# A nanobody against a Cytophagales DUF3885 protein

An arginine projects from a helix of the target, a DUF3885 domain-containing protein from Cytophagales, placing a positive charge beside a patch of leucine, isoleucine and phenylalanine. The binder modelled against this surface is a nanobody. None of the designs here has been made or assayed; their structures and binding effects are all predictions.

Target sequence: MTVYPSKEWNKAQLKQHLIVIDHHLHEAAFNRNAPYTNVTQSLFIELLSLEGDLLQQAEQAGKRIDFLDEVGSNGKIQDITSLIYSMRQSVYNFNANRHTHENITVLVPDLNHFYGAGNGYFPNGLFFVCDHEDELAFFVGQDRIYFYRHLVRAFNEARTYLLATLNEQ

Starting nanobody: QVQLVESGGGLVQPGGSLRLSCVDSRSTSSPYDANWYRQAPGKERELVAALYGNGATFYADSVKGRFTISRDNAKNTVYLQMRDLKPEDTAVYYCNLLYGVLDENGPWGQGTQVTVSS

Folding the sequences together gives this model.
């Protein structure tokens, strides 16, 4: 995965980014009763990018957000930060592959979601398991991320650390 | 002034349990974040547990599996259930309620003393 270094934020820039992420996390598209649409997908992809940038800032400032609870590990995924980076990279690779393979009829991103507890198969053949009745899960390929247990938690841990740490400059 | 009231502390033997409470009588809204901190003599205040408005939680490694943070919105009360208490848990415990994504911690209330001793 390619992660480009970014300039460290000052606290004013942090606050602007926090407001945008917080707004995304409260979008009606993520509510239990919301229909799943292309808007939901776009908001999730944007949220991955925004939280990836936030987690990079937290790591640069001295605290990698590294919890593992219900994070599916593999050779590249070691914690919530690497999960978010990997999912963001998978979306990027889909776009690059689509450009490279011009006579492929459809390069469909393996982006799926499930609200609640259950198991089964998505239309793309991917088997899934979700463990919580009150949770929204997103899948990029085989990688699962929970909305509350993962995205919201990572946001809050990074936010708390960075608000206490970054300079007003 | 802080209008938060922490209560429920006391003297308890190792292995015992206590439930701390935090009330903000000024507010009818759920907080954005609810936090419990503790401070032992001569040490810095440390975050022990957090409950975010969306239900996500955080626990310090030293208390994970033993402490549970929760909220009763009908009573506008935040709780810290402490189980299997150890002498190193001895501290003044402080509640902190935040009502916005940009709020920082403080000002602090009086806290409630927890003493774990045989």
């Amino acid at each position: 995965m390619t992660v480009y270094p970014s300039k460290e934020w000052n606290k004013a820039q942090l606050k602007q980014h926090l407001i945008v992420i917080d707004h995304h996390l409260h979008e009606a598209a993520f509510n239990r009763n919301a229909p799943y649409t292309n808007v939901t997908q776009s908001l999730f992809i944007e949220l991955l990018s925004l939280e990836g940038d936030l987690l990079q800032q937290a790591e640069q400032a001295g605290k990698r957000i590294d919890f593992l609870d219900e994070v599916g590990s593999n050779g590249k995924i070691q914690d919530i930060t690497s999960l978010i980076y990997s999912m963001r990279q998978s979306v990027y690779n889909f776009n690059a592959n689509r450009h490279t393979h011009e006579n492929i009829t459809v390069l469909v991103p393996d982006l799926n979601h499930f609200y609640g507890a259950g198991n089964g198969y998505f239309p793309n053949g991917l088997f899934f398991v979700c463990d919580h009745e009150d949770e929204l899960a997103f899948f990029v390929g085989q990688d699962r991320i929970y909305f509350y247990r993962h995205l919201v938690r990572a946001f809050n841990e990074a936010r708390t650390y960075l608000l206490a740490t970054l300079n007003e400059q | 002034q802080v209008q938060l009231v922490e209560s429920g502390g006391g003297l308890v033997q190792p292995g015992g349990s206590l439930r701390l409470s935090c009330v903000d009588s000024r507010s009818t809204s759920s907080p954005y974040d609810a936090n419990w901190y503790r401070q032992a003599p001569g040490k810095e205040r440390e975050l022990v547990a957090a409950l975010y408005g969306n239900g996500a939680t955080f626990y310090a490694d030293s208390v994970k599996g033993r402490f549970t943070i929760s909220r009763d919105n009908a009573k506008n009360t935040v709780y810290l259930q402490m189980r299997d208490l150890k002498p190193e848990d001895t501290a003044v415990y402080y509640c902190n309620l935040l009502y916005g994504v940009l709020d920082e911690n403080g000002p602090w209330g009086q806290g409630t003393q927890v003493t774990v001793s045989s």

Numbering runs sequentially along each chain, without an antibody scheme. The arginine is target R159, and it hydrogen-bonds to the backbone of V101 in the nanobody's CDR3. In CDR1, Y32 hydrogen-bonds to target D22, while N54 in CDR2 rests against target Y148. Every change is to the nanobody, and each candidate is compared with the parent sequence, the best design up to that point.

## 1. E104→D

In CDR3, E104 forms a salt bridge with target K11 but also lies near the negative charge of target E168. Shortening it to aspartate leaves predicted affinity about the same, and the parent sequence stays. D104 has neither interaction and instead hydrogen-bonds to target N167, so the gains and losses plausibly cancel.

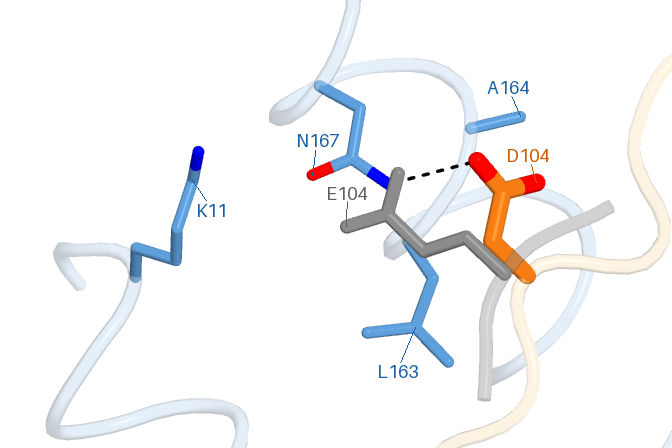
E104→D near target K11, L163 and N167, with the old side chain gray, the new one orange and target residues blue. Each close-up shows one of several predicted models, with close polar atoms joined by dashes; a bond that most other predictions lack is treated as absent in the text.

## 2. Y52→D/L102→Y

Y52 in CDR2 only grazes target N156, whereas L102 in CDR3 lies against target K15, L18 and I19. With both replaced, predicted binding is much weaker, and the pair is dropped. The nanobody can no longer be placed reliably, so there are no new contacts to read. The added charge, the bulkier ring or both could be responsible.

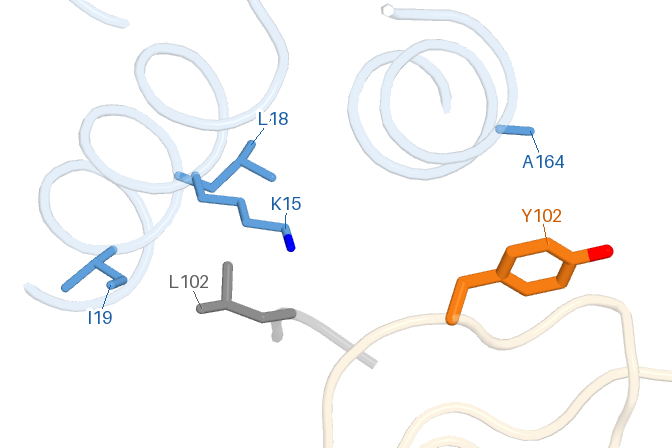
L102→Y beside target K15, L18 and I19.

## 3. Y52→D/D103→A

The same change at Y52, near target N156, now accompanies removal of a CDR3 carboxylate that brushes target R159 and L163. Predicted affinity decreases sharply, and neither change is kept. No dependable pose emerges. Suspicion falls on the shared aspartate at 52, although neither pairing isolates it.

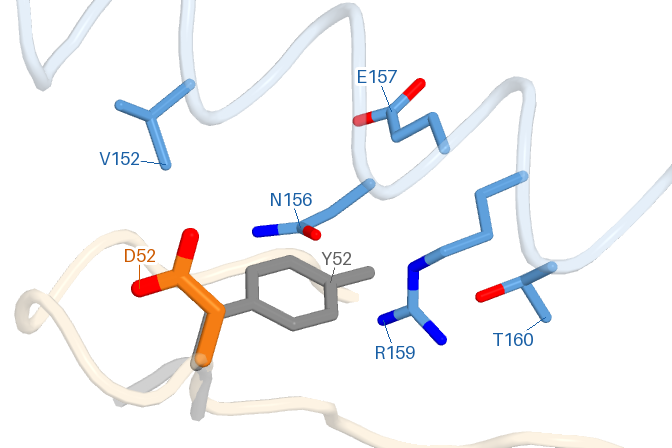
Y52→D with target V152, N156, E157 and R159.

## 4. Y52→A/V101→P

This candidate trims away the ring near target N156 and replaces V101, whose side chain nestles among target L18, D22 and F155. Predicted binding is far weaker, so the parent sequence stands. The binding geometry is uncertain. Proline might distort the backbone that hydrogen-bonds to target R159, but its effect cannot be separated from the loss of the tyrosine.

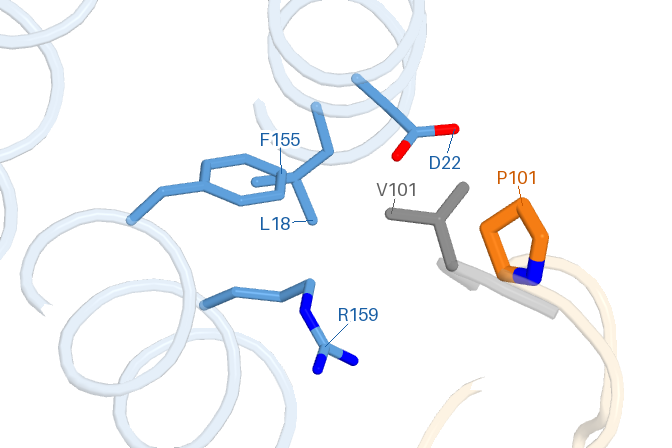
V101→P among target L18, D22, F155 and R159.

## 5. L102→K

Lysine replaces the leucine that contacts target K15, L18 and I19. The result is a large decrease in predicted affinity, and leucine stays. Although there is no trustworthy pose to inspect, the chemistry suggests a reason: a branched hydrocarbon suits this greasy patch, while lysine would bring a charge that is costly to bury, close to the target's own K15.

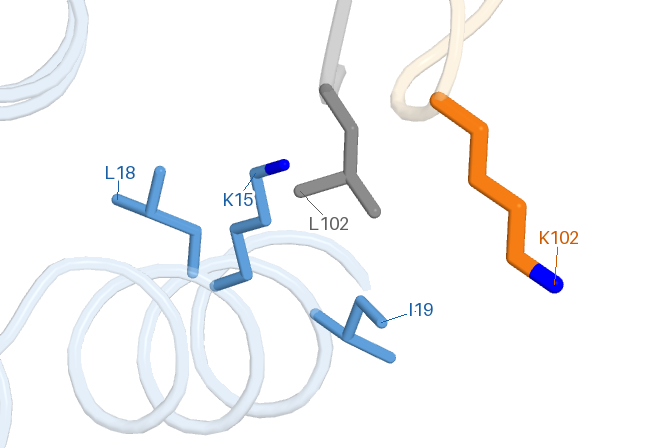
L102→K against target K15, L18 and I19.

## 6. Y52→D

Here aspartate is the only change, replacing the tyrosine at the edge of target N156. Predicted binding is again much weaker, and the candidate is set aside with its position unresolved. This change alone is therefore enough to produce the kind of loss seen in candidates 2 and 3. The tyrosine's slight contact does not explain so large an effect; perhaps its ring supports the shape of the binding loops.

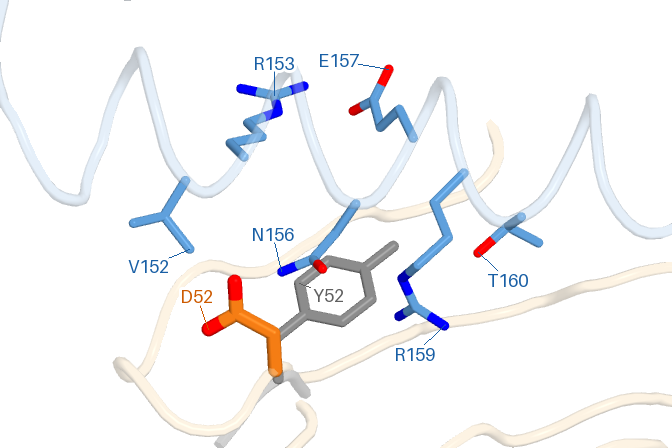
Y52→D near target V152, R153, N156 and E157.

## 7. V101→R

The compact valine lodged against target L18, D22 and F155 becomes a long, positively charged arginine. Predicted affinity decreases steeply, and valine is retained. A salt bridge to target D22 is conceivable, but no reliable pose supports one. Arginine is probably too large for the space and may also be repelled by target R159.

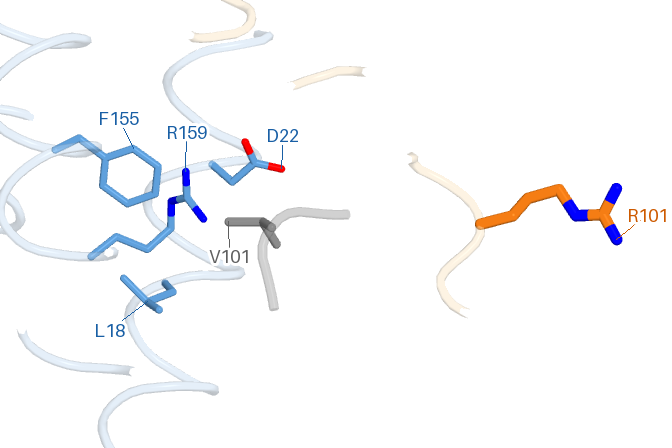
V101→R with target L18, D22, F155 and R159.

## 8. Y52→P/V101→L

Proline takes the place of the tyrosine near target N156, while leucine adds a carbon at the position facing target L18, D22 and F155. Together they make predicted binding far weaker, and both are discarded. The complex is poorly defined. Because Y52 is also lost, this says little about whether leucine alone would fit at 101.

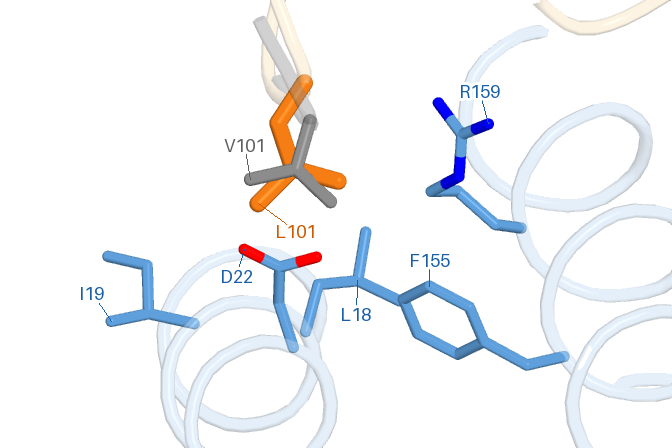
V101→L among target L18, I19, D22 and F155.

## 9. Y52→R

This candidate puts a positive charge where Y52 skims target N156. Predicted affinity decreases, though less severely than with aspartate, and the parent sequence is unchanged. Once more the nanobody has no well-defined placement. Since either charge is unfavorable, losing the aromatic ring seems the common problem, with arginine's length and flat end perhaps a partial substitute.

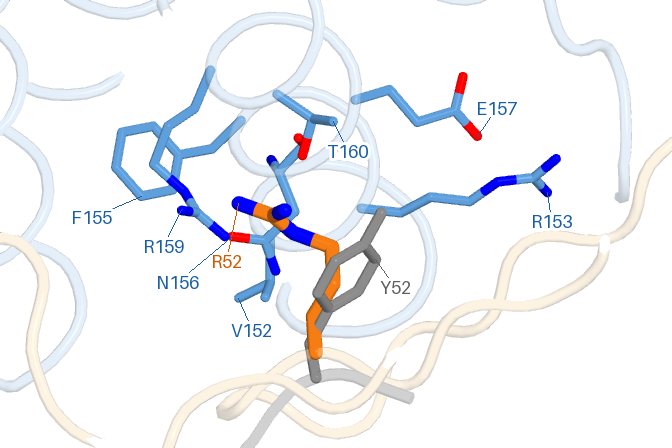
Y52→R beside target V152, N156, E157 and R159.

## 10. A56→E/L102→F

A56 in CDR2 makes a glancing contact with target Y148, and L102 covers target K15, L18 and I19. Enlarging both gives much weaker predicted binding, so neither change carries forward. No pose is secure enough to interpret. Phenylalanine keeps 102 hydrophobic but may have an unsuitable shape, or the new glutamate may be the cause.

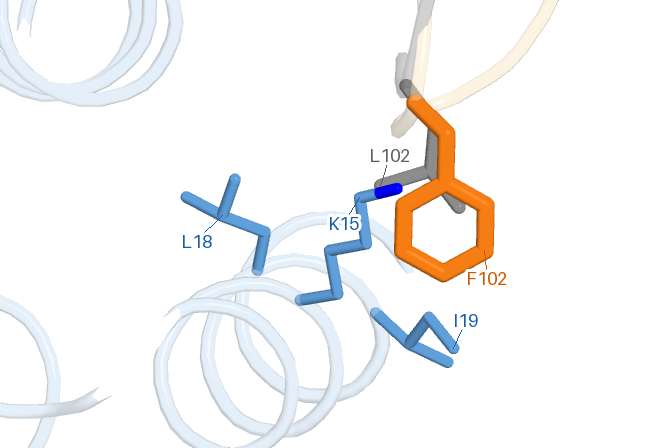
L102→F against target K15, L18 and I19.

## 11. T57→I/F58→S

Neither of these CDR2 neighbors has a persistent contact with the target. When they become isoleucine and serine, predicted affinity increases, and this candidate becomes the parent sequence.

S58 lies against target R153 and hydrogen-bonds to it, while I57 still has no steady partner. Farther away, framework K64 gains a salt bridge with target D69, and binder E104 settles against target L163. Exchanging a bulky ring for a small hydroxyl may let the whole nanobody seat differently, but the credit belongs to the pair.

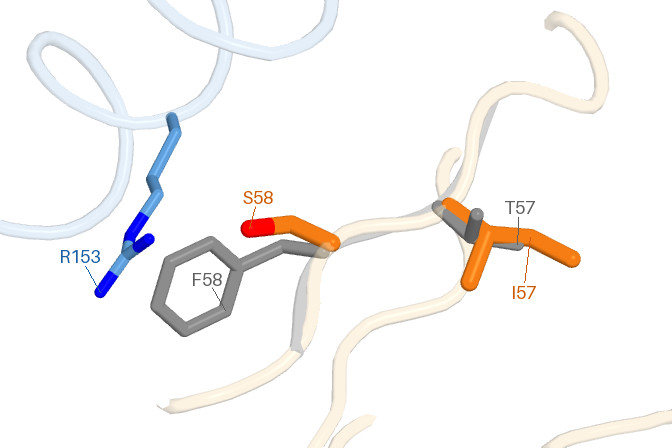
T57→I/F58→S with target R153.

## 12. D33→G/Y52→E

In the new parent sequence, D33 of CDR1 forms a salt bridge with target R159, and Y52 rests on target V152 and N156. Replacing both causes a large decrease in predicted affinity, and the candidate is dropped. It has no convincing pose. Removing a charge pair and an aromatic contact could each be costly, and their shares are unknown.

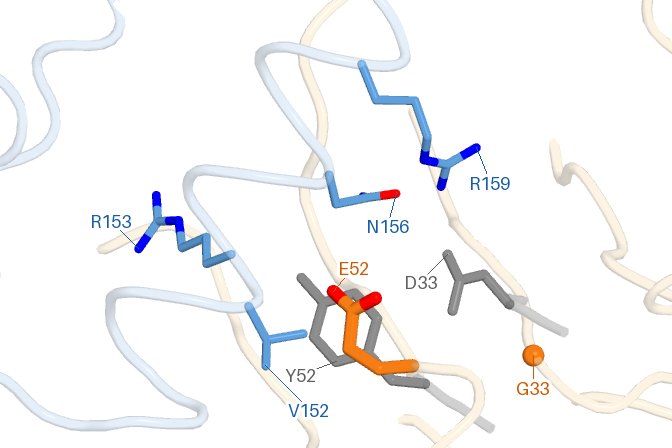
D33→G/Y52→E near target V152, N156 and R159.

## 13. Y52→L

Leucine offers an uncharged, hydrophobic replacement for the ring lying on target V152 and N156. Predicted binding is far weaker, so tyrosine remains. The placement is again uncertain, but taken with the aspartate and arginine results, this suggests that the position depends on tyrosine's size, flat shape or hydroxyl, and that hydrophobicity alone is insufficient.

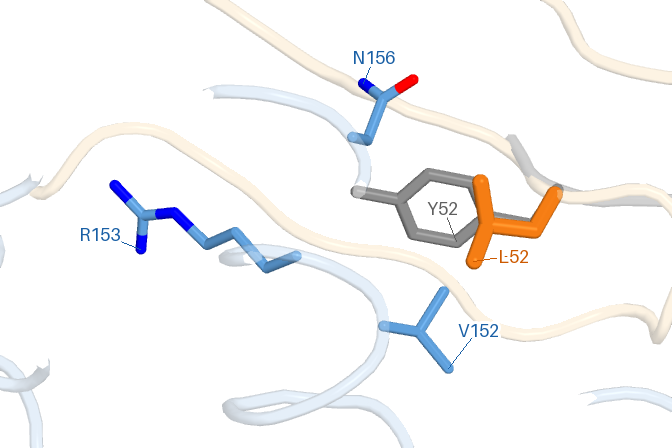
Y52→L beside target V152, R153 and N156.

## 14. G55→Q

G55 in CDR2 has no side chain and no lasting target contact. With glutamine there, predicted affinity increases greatly, and the change enters the parent sequence.

Q55 lies against target Y148, which binder Y52 and I57 now also reach, and binder D33 gains a hydrogen bond to target N156. In exchange, Y52 leaves target N156, N54 leaves target Y148, and S58 loses its hydrogen bond to target R153. The likely benefit is that several CDR2 side chains gather around the target's aromatic ring, burying enough surface to outweigh those losses.

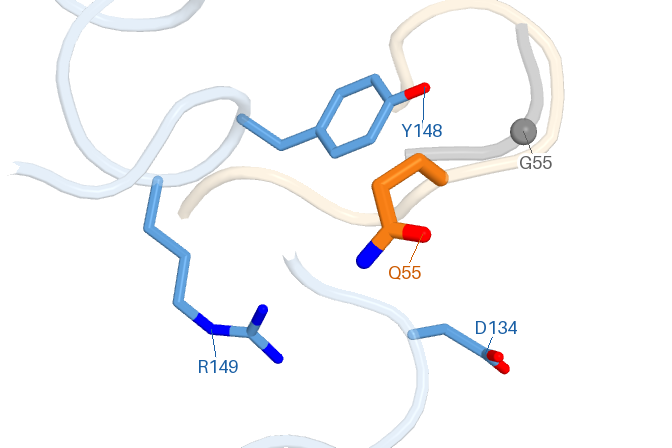
G55→Q with target D134, Y148 and R149.

## 15. Y52→G/L102→E

Y52 now contacts target Y148 and V152, while L102 still sits on target K15, L18 and I19. Much weaker predicted binding follows the double change, which is not kept. No reliable complex is available to examine. Glycine removes the ring, and glutamate brings charge to a largely nonpolar patch, so both may contribute despite the nearby positive charge of target K15.

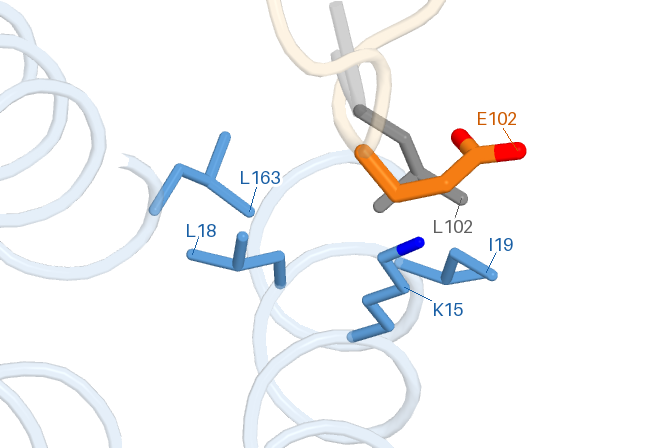
L102→E near target K15, L18, I19 and L163.

## 16. Q55→K

The glutamine resting on target Y148 becomes lysine. Predicted affinity is essentially unchanged, and the parent sequence keeps glutamine. K55 preserves the ring contact and hydrogen-bonds to the backbone of target D134, while binder Y32 gains contact with target R159. These additions bring no clear benefit, suggesting that what matters at 55 is a side chain long enough to lie along the ring.

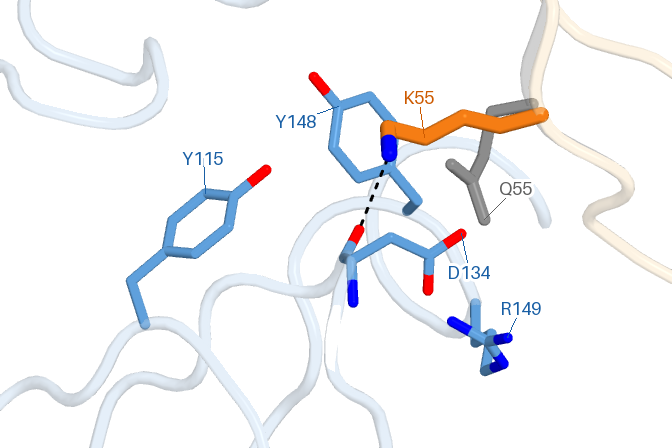
Q55→K beside target D134, Y148 and R149.

## 17. L98→R

L98 in CDR3 is only in marginal contact with target R159. Changing it to arginine makes predicted binding stronger, and the change is kept.

R98 hydrogen-bonds to target T160, although it also brings a like charge near target R159. Elsewhere, binder Y32 gains contact with target R159, and I57 with target N156. The hydrogen bond and closer packing appear to outweigh the repulsion, which binder D33 may soften by pairing with the target arginine.

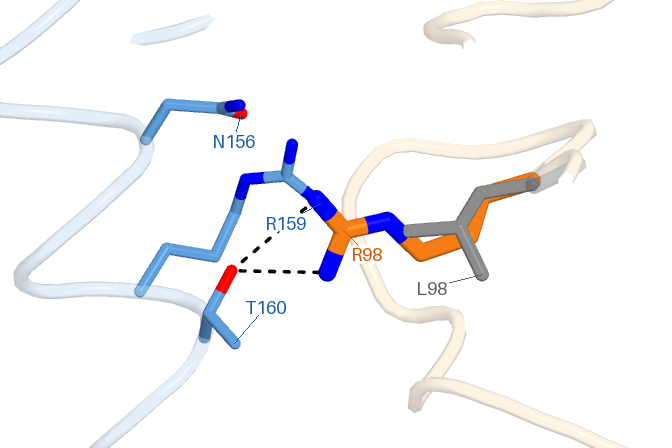
L98→R with target N156, R159 and T160.

## The final design

Candidate 17 is the best overall, carrying G55→Q/T57→I/F58→S/L98→R. Its predicted binding is much stronger than that of the starting nanobody, and its interface is modelled with confidence.

Final nanobody: QVQLVESGGGLVQPGGSLRLSCVDSRSTSSPYDANWYRQAPGKERELVAALYGNQAISYADSVKGRFTISRDNAKNTVYLQMRDLKPEDTAVYYCNLRYGVLDENGPWGQGTQVTVSS

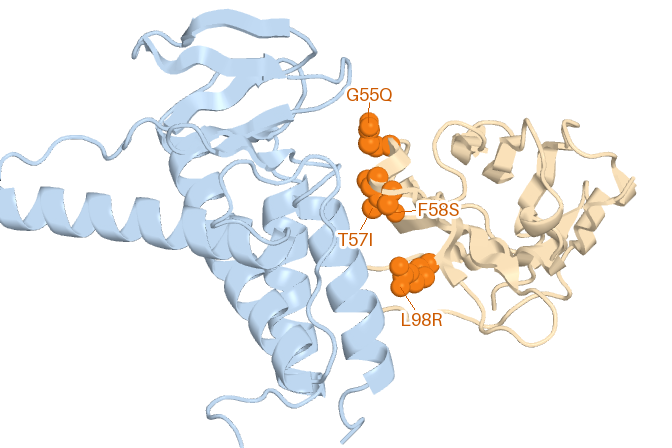
The whole final complex, with the target pale blue, the nanobody pale orange and side chains that differ from the start as orange spheres.

## What this target wants from a binder

The predictions favor aliphatic side chains at two CDR3 positions: V101 against target L18, D22 and F155, and L102 against target K15, L18 and I19. Nearby, binder E104 pairs with target K11, though aspartate does about as well in the starting design.

Around target R159, they favor polar partners. Binder D33 supplies the countercharge, Y32 lies against the arginine while hydrogen-bonding to target D22, and R98 reaches target T160.

In CDR2, they favor a cluster around target Y148 and V152, built from tyrosine at 52, a long side chain such as glutamine or lysine at 55, and isoleucine at 57. That isoleucine comes paired with a small serine at 58, beside target R153. Framework K64 adds a salt bridge to target D69, although binder D61 places a like charge near that same aspartate.

The changes to avoid are a long, positively charged side chain at 101 or 102 and replacement of Y52. That tyrosine looks dispensable from its starting contacts, yet every candidate lacking it has weaker predicted binding.